User: The target is ferredoxin, with this sequence: MVKVTIDREGCISCEACWLLCPDFFEQNPNDELSQVTKPYRLGDDPAEGDAPASQEDCVREAADQCPVTVIFVED

The starting nanobody, numbered sequentially along its chain, is: QLQLVESGGGLVQAGGSLRLSCTASGSTRGMGWFRQGPGKEREFVAYILWSRGIIPYADSVKGRFTISRDNAKNTLYLQMNSLKSEDTAVYYCAAIALEGGRFYVVWGKGTRVTVSS

Predicted complex (target, then binder):
């Protein structure tokens, strides 16, 4: 598992992360910013999640491709 | 493969104006402008999502820069007015594309803007 953190204040809602990795990232319907989907979210924090091995590749790709670099992956 | 070609950069005096262009070779879901000044990290400037419109500008450019598009020409524009020395940077176009069933972010090579006093 890897820990994933989103700096949601820096997110511009460009759609890249939830298009690349839709099982893990989604658009929050209220503020339109990126958040971790419920199955992987740590507690009630939309900015933090644990990615299992099955999601690790797409989560890293989403972090690498984020145009504002607000997605952080911790091994 | 999608390609982005920026143009319109150059040397301009402070207080002046420039218009940047970015032409995409294929379909995109949204496009925007980013910039990297000397010794700095790349920063967000402006973005349009085709589905939702213009995203709020970076605070440093609000009221001075305007993003727009020409759908028929597949071209994105950035009108930069009241330019300051702090606006000196390489300006990059970025887009979200779909190819082979996968989405990805594409970057242009950049166009250089120098604002002199």
């Amino acid at each position: 598992m890897v820990k994933v953190t989103i700096d949601r204040e820096g997110c511009i809602s460009c759609e890249a992360c939830w298009l690349l990795c839709p099982d893990f990232f989604e658009q929050n319907p209220n503020d339109e910013l990126s958040q971790v989907t419920k199955p992987y979210r740590l507690g009630d924090d939309p900015a933090e999640g644990d990615a299992p091995a099955s999601q690790e590749d797409c989560v890293r790709e989403a972090a690498d491709q984020c145009p504002v670099t607000v997605i952080f992956v911790e091994d | 493969q999608l390609q982005l070609v920026e143009s319109g950069g150059g040397l301009v005096q402070a207080g002046g104006s420039l218009r940047l262009s970015c032409t995409a070779s294929g379909s995109t879901r949204g496009m925007g402008w980013f910039r990297q000044g000397p010794g700095k990290e790349r920063e967000f400037v402006a973005y349009i999502l085709w589905s939702r419109g213009i995203i709020p500008y970076a605070d440093s450019v609000k009221g001075r820069f305007t993003i727009s598009r020409d759908n028929a020409k597949n071209t994105l524009y950035l009108q930069m007015n009241s330019l300051k020395s702090e606006d000196t940077a390489v300006y990059y176009c970025a887009a979200i594309a779909l190819e082979g069933g996968r989405f990805y972010v594409v970057w242009g090579k950049g166009t250089r803007v120098t604002v002199s006093s």

Reply: All structures and binding outcomes here are computed predictions rather than measurements.

User: Round 1 changes the binder's leucine 49 to valine, serine 51 to arginine and valine 105 to proline. What happens?

Reply: The variant underperforms in silico and has no reliable pose, so the starting design remains the parent, the running best. There, Leu49 rests against target Cys14 and Glu15, Ser51 grazes Glu15, and Val105 makes a backbone hydrogen bond to target Gln65. Proline could disrupt that bond, though the substitutions cannot be separated.

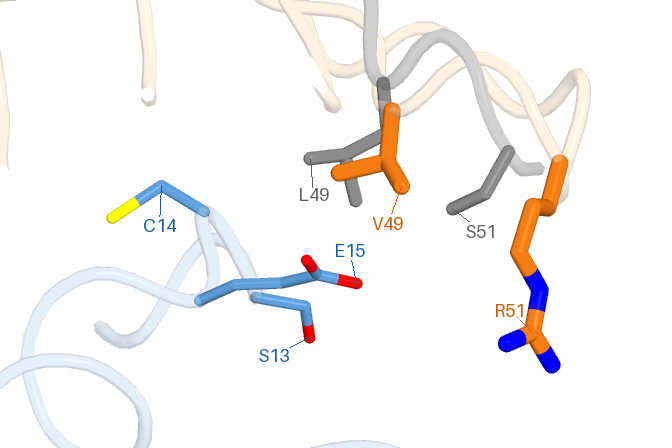
Leucine 49 to valine and serine 51 to arginine, with old side chains gray, new ones orange, and target Ser13, Cys14 and Glu15 blue. These views use one predicted model apiece and draw its polar contacts as dashes; only those that persist from model to model count as bonds in the text.

User: What about arginine 102 to glycine, phenylalanine 103 to glutamate and tyrosine 104 to threonine?

Reply: Predicted binding is weaker, with no dependable pose. The parent's Arg102 and Tyr104 only brush the target, but Phe103 lies against target Leu19. Glutamate probably suits that hydrophobic neighbor poorly.

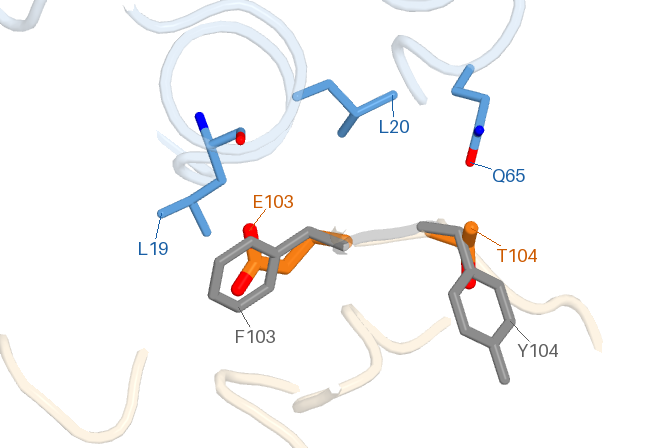
Phenylalanine 103 to glutamate and tyrosine 104 to threonine, overlaid on the parent's pose near target Leu19, Leu20 and Gln65.

User: And tyrosine 47 to phenylalanine with arginine 102 to serine?

Reply: This scores below the parent and cannot be placed confidently. Binder Tyr47 contacts target Ile12 and Cys14, while Arg102 skims target Glu61. Phenylalanine keeps the ring, so the missing hydroxyl or the lost charge at 102 may matter.

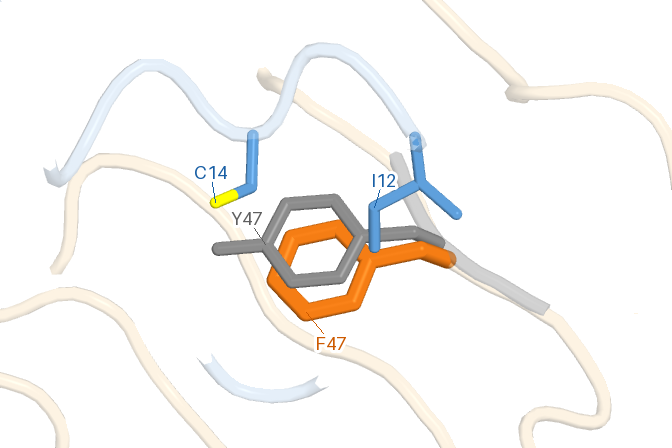
Tyrosine 47 to phenylalanine beside target Ile12 and Cys14.

User: Round 4 takes leucine 49 to arginine and phenylalanine 103 to tyrosine.

Reply: It outperforms the parent in silico, and both substitutions carry forward. Where Leu49 simply touched target Cys14 and Glu15, Arg49 keeps the Glu15 contact, hydrogen-bonds to the target's Ser13 backbone and forms a salt bridge with its Glu32. Binder Tyr47 gains a hydrogen bond to the target's Cys14 backbone, and Tyr103 stays against target Leu19. A positive charge among acidic residues is a plausible explanation, though arginine is not tested alone.

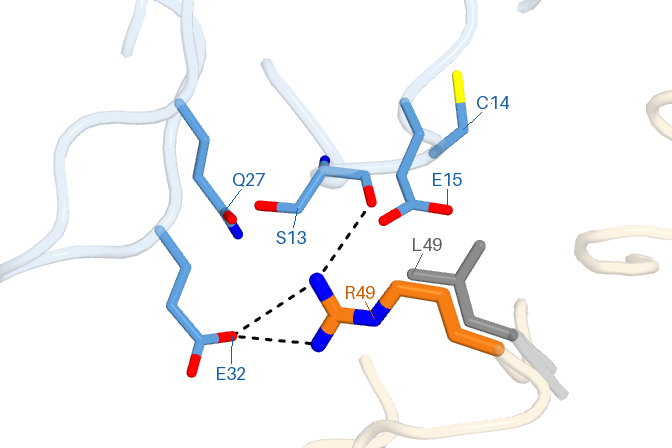
Leucine 49 to arginine among target Ser13, Cys14, Glu15, Gln27 and Glu32.

User: How do arginine 49 to leucine and isoleucine 96 to lysine fare?

Reply: They are predicted to be severely damaging, leaving no credible pose. Leucine cannot make Arg49's polar contacts, but the starting design accommodates it, which casts suspicion on Lys96 too. That puts a charge where isoleucine meets the target's nonpolar Cys14, Ala16 and Leu19.

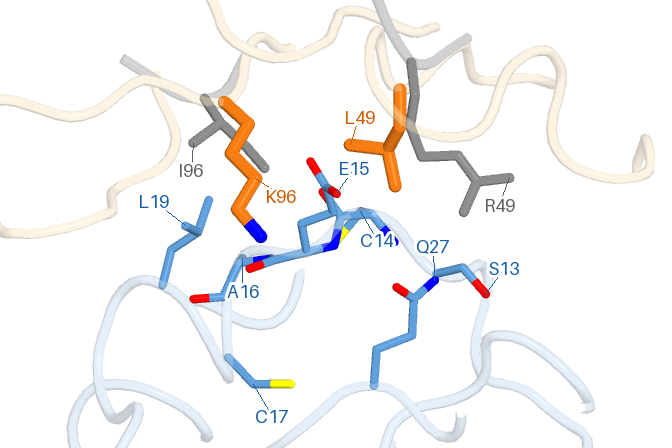
Arginine 49 to leucine and isoleucine 96 to lysine, overlaid on the parent's pose near target Cys14, Glu15, Ala16 and Leu19.

User: What about arginine 52 to tryptophan and isoleucine 54 to leucine?

Reply: The pair is predicted to be tolerated, scoring about level with the parent, and is not kept. Neither residue at 52 steadily touches the target. Leu54 retains isoleucine's contact with target Glu32 and adds a backbone hydrogen bond to it, without evident net benefit.

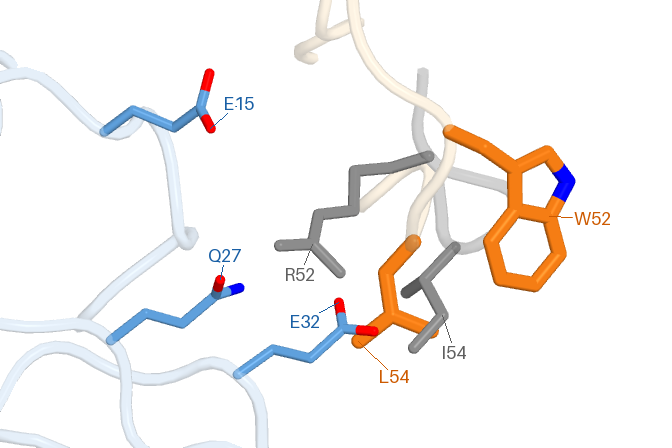
Arginine 52 to tryptophan and isoleucine 54 to leucine near target Glu15, Gln27 and Glu32.

User: Round 7 pairs isoleucine 54 to leucine with isoleucine 96 to valine.

Reply: Predicted binding is stronger, making this the new parent. Leu54 again bonds through its backbone to target Glu32. The smaller Val96 keeps target Cys14 and Ala16 but releases Leu19, while binder Tyr47 and Arg49 lose their hydrogen bonds to the target backbone. These contacts do not readily explain the gain.

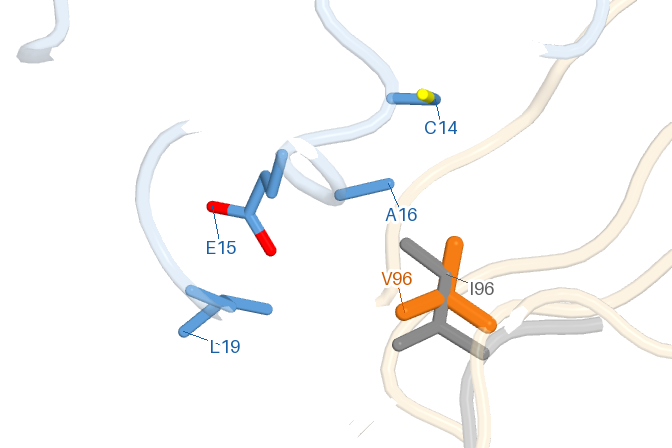
Isoleucine 96 to valine beside target Cys14, Glu15, Ala16 and Leu19.

User: And arginine 49 to histidine with leucine 54 to tyrosine?

Reply: That scores far below the parent. His49 bonds to the target's Ser13 backbone but lacks the salt bridge to its Glu32, and Tyr54 leaves Glu32 for Ser13. Binder Val96 also loses target Ala16. Letting go of Glu32 may outweigh a new salt bridge between binder Arg52 and target Glu15.

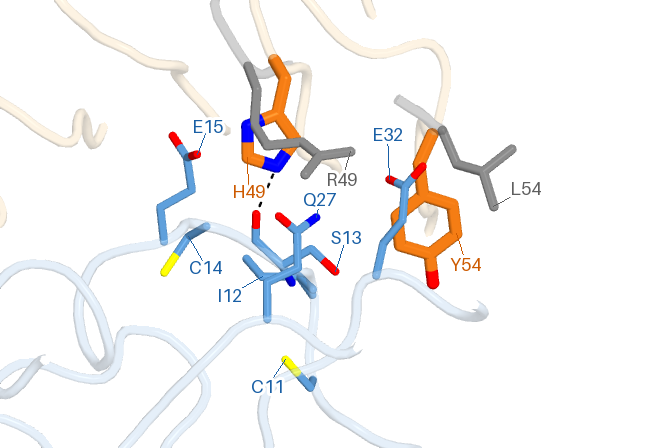
Arginine 49 to histidine and leucine 54 to tyrosine near target Ser13, Cys14, Glu15 and Glu32.

User: What comes of arginine 29 to asparagine, glycine 30 to valine and arginine 49 to isoleucine?

Reply: Predicted binding is much weaker, and the pose is uncertain. Binder Gly30 has no steady contact, but Arg29 and Arg49 form salt bridges with target Glu15 and Glu32 respectively. Removing both charges probably spoils the match to this acidic patch.

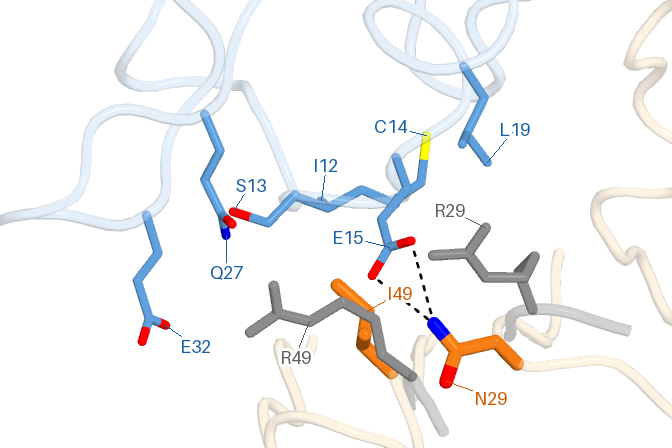
Arginine 29 to asparagine and arginine 49 to isoleucine near target Ser13, Glu15, Leu19 and Glu32.

User: Round 10 changes serine 51 to arginine, leucine 54 to glycine and valine 105 to isoleucine.

Reply: It underperforms in silico. Ile105 keeps valine's hold on target Gln65 and also reaches Ala16 and Pro67, but Arg51 finds no steady partner. Gly54 loses the backbone bond and most contact with target Glu32, and binder Phe34 slips off target Val68. Glycine's flexibility may loosen its loop.

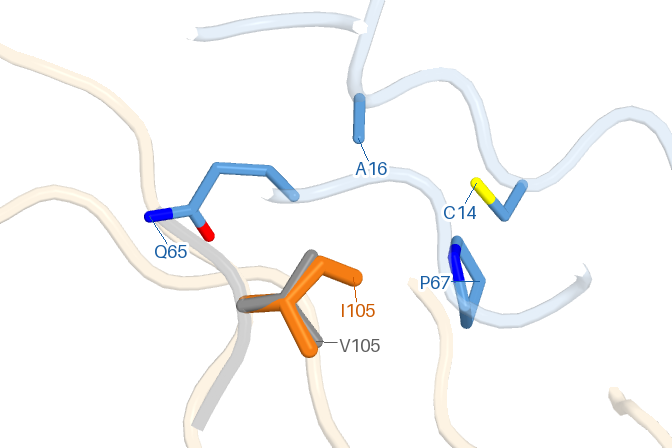
Valine 105 to isoleucine among target Cys14, Ala16, Gln65 and Pro67.

User: How about tyrosine 47 to arginine, arginine 49 to phenylalanine and glycine 53 to alanine?

Reply: The combination is predicted to be highly damaging, with no trustworthy pose. Binder Gly53 only grazes target Glu32, so the likelier problem is reversed chemistry: a charge replaces the ring against target Ile12 and Cys14, and a ring replaces the charge paired with Glu32.

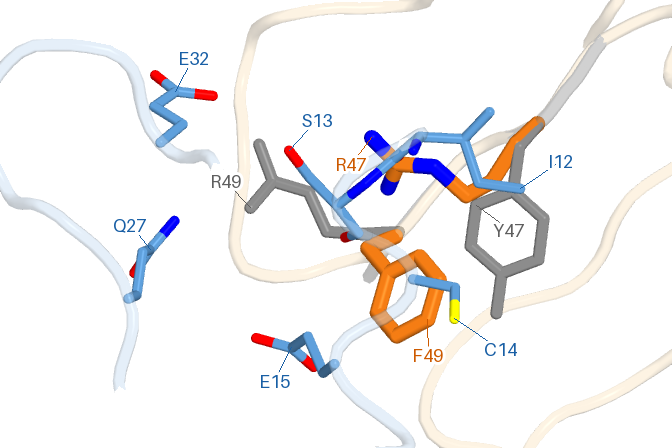
Tyrosine 47 to arginine and arginine 49 to phenylalanine, overlaid on the parent's pose near target Ile12, Cys14, Glu15 and Glu32.

User: And tyrosine 47 to methionine with proline 56 to tyrosine?

Reply: This greatly underperforms in silico and has no settled pose. The parent's Tyr47 and Pro56 both lean on target Ile12. Their replacements can also make hydrophobic contacts, so shape and rigidity may count here.

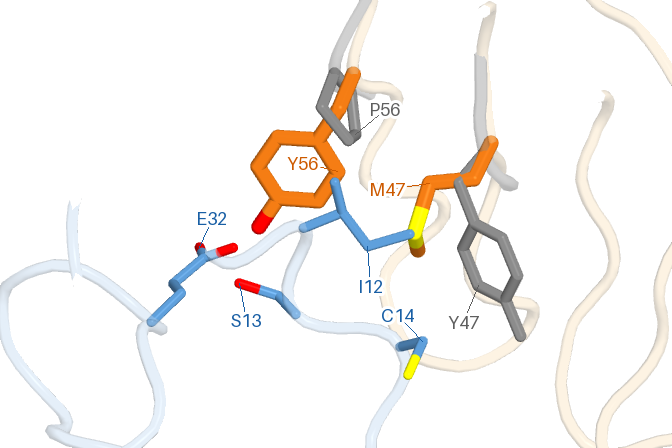
Tyrosine 47 to methionine and proline 56 to tyrosine, overlaid on the parent's pose near target Ile12 and Cys14.

User: Round 13 takes arginine 29 to asparagine and tyrosine 47 to lysine.

Reply: It scores far below the parent, without a reliable placement. Asparagine cannot reproduce Arg29's salt bridge with target Glu15, and lysine brings a charge to the nonpolar patch at target Ile12 and Cys14. Either could be responsible.

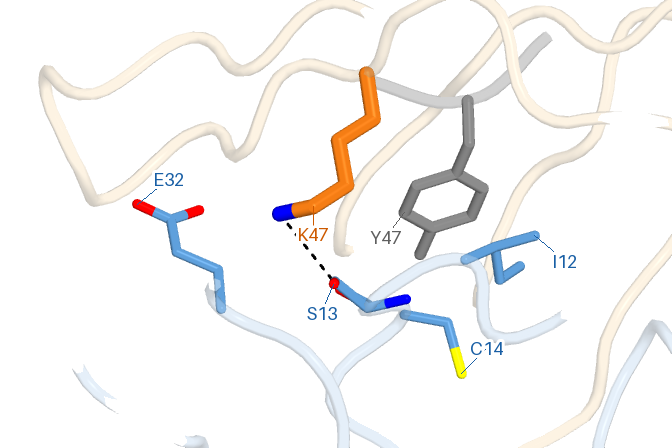
Tyrosine 47 to lysine near target Ile12, Ser13, Cys14 and Glu32.

User: What about glycine 53 to serine, leucine 54 to glycine and tyrosine 104 to phenylalanine?

Reply: Predicted binding is weaker. Ser53 gains a hydrogen bond to target Glu32, but Gly54 gives up leucine's contacts there, and position 104 still just brushes target Gln65. Binder Phe34, Arg49 and Pro56 lose contact with target Val68, Glu15 and Ile12 respectively, suggesting a wider loosening.

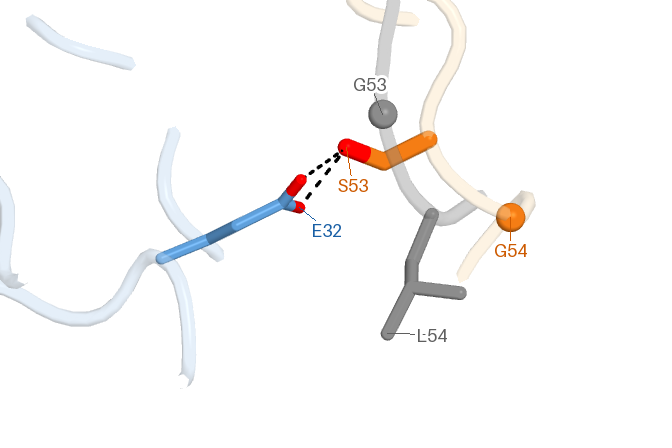
Glycine 53 to serine and leucine 54 to glycine beside target Glu32.

User: And tyrosine 47 to alanine with serine 51 to aspartate?

Reply: The pair is predicted to be very damaging, and no convincing pose emerges. Alanine removes the ring covering target Ile12 and Cys14, while aspartate may repel target Glu15, which Ser51 lightly touches.

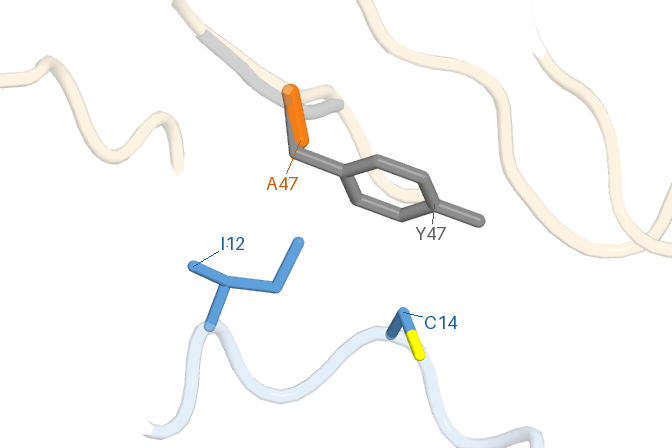
Tyrosine 47 to alanine, overlaid on the parent's pose beside target Ile12 and Cys14.

User: Round 16 changes leucine 54 to arginine, tyrosine 103 to tryptophan and tyrosine 104 to arginine.

Reply: The set is predicted to be advantageous and becomes the parent. Arg54 preserves leucine's contacts with target Glu32, lies against target Ser13, and hydrogen-bonds to that serine and the target's Cys11 backbone. The larger Trp103 covers target Leu20 as well as Leu19, and binder Val105 gains target Pro67. Arg104, like tyrosine, hardly meets target Gln65. Both the added hydrogen bonds and the broader hydrophobic cover may contribute.

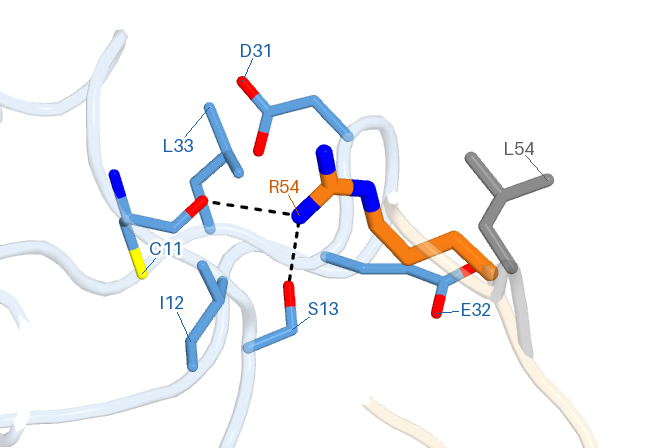
Leucine 54 to arginine among target Cys11, Ser13, Asp31, Glu32 and Leu33.

User: How do arginine 29 to tyrosine and arginine 49 to tryptophan fare?

Reply: They underperform badly in silico, leaving the pose unresolved. Neither aromatic residue can replace the salt bridges to target Glu15 and Glu32, which again suggests that this patch prefers positive charge.

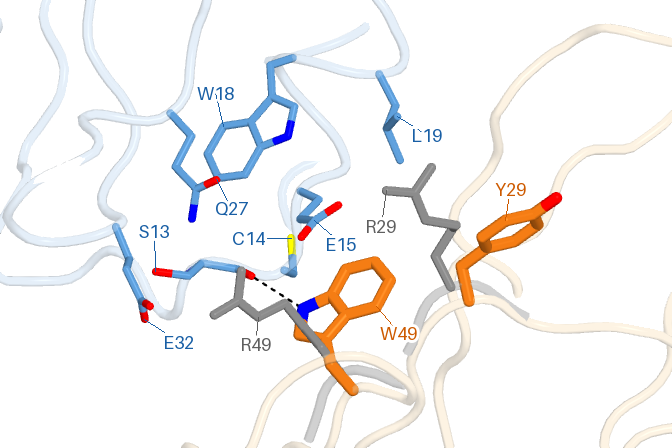
Arginine 29 to tyrosine and arginine 49 to tryptophan near target Ser13, Glu15, Leu19 and Glu32.

User: And arginine 54 to lysine with proline 56 to leucine?

Reply: Predicted binding is far weaker. Lys54 forms a salt bridge with target Glu32 but loses arginine's hydrogen bonds to target Cys11, Ser13 and Glu32. Leu56 still touches target Ile12. Arginine's branched hydrogen-bonding tip, proline's backbone restraint or both may be what is missing.

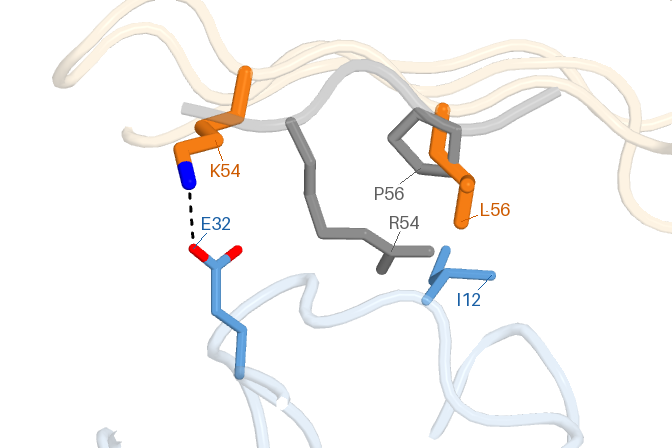
Arginine 54 to lysine and proline 56 to leucine near target Ile12 and Glu32, with the parent overlaid on the variant's pose.

User: Which design comes out best?

Reply: The round 16 design, which scores far above the start and has a confidently predicted interface. It carries Arg49, Arg54, Val96, Trp103 and Arg104, and its sequence is: QLQLVESGGGLVQAGGSLRLSCTASGSTRGMGWFRQGPGKEREFVAYIRWSRGRIPYADSVKGRFTISRDNAKNTLYLQMNSLKSEDTAVYYCAAVALEGGRWRVVWGKGTRVTVSS

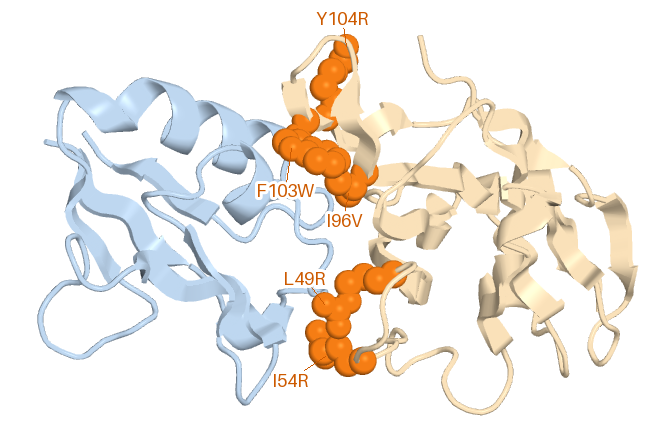
The whole final complex, with the target pale blue, the binder pale orange and side chains that differ from the start as orange spheres.

User: What does this target want from a binder?

Reply: The predictions favor arginines facing its acidic patch: binder Arg29 against target Glu15, Arg49 against target Glu32, and Arg54 hydrogen-bonding to target Cys11, Ser13 and Glu32. Binder Arg102 adds a salt bridge to target Glu61.

They also favor well-fitted hydrophobic contacts. Binder Tyr47, Phe44 and Pro56 gather around target Ile12, while binder Phe34, Val105 and Trp107 meet target Pro67, and Val105's backbone bonds to target Gln65. A compact nonpolar residue at 96 suits target Cys14 and Ala16, and a large aromatic at 103 suits target Leu19 and Leu20.

The predictions argue against removing the charges at 29 and 49, replacing Tyr47 or Pro56, or introducing glycine or lysine at 54, lysine at 96, glutamate at 103 or proline at 105. Since every round combines substitutions, these preferences for individual positions remain inferences.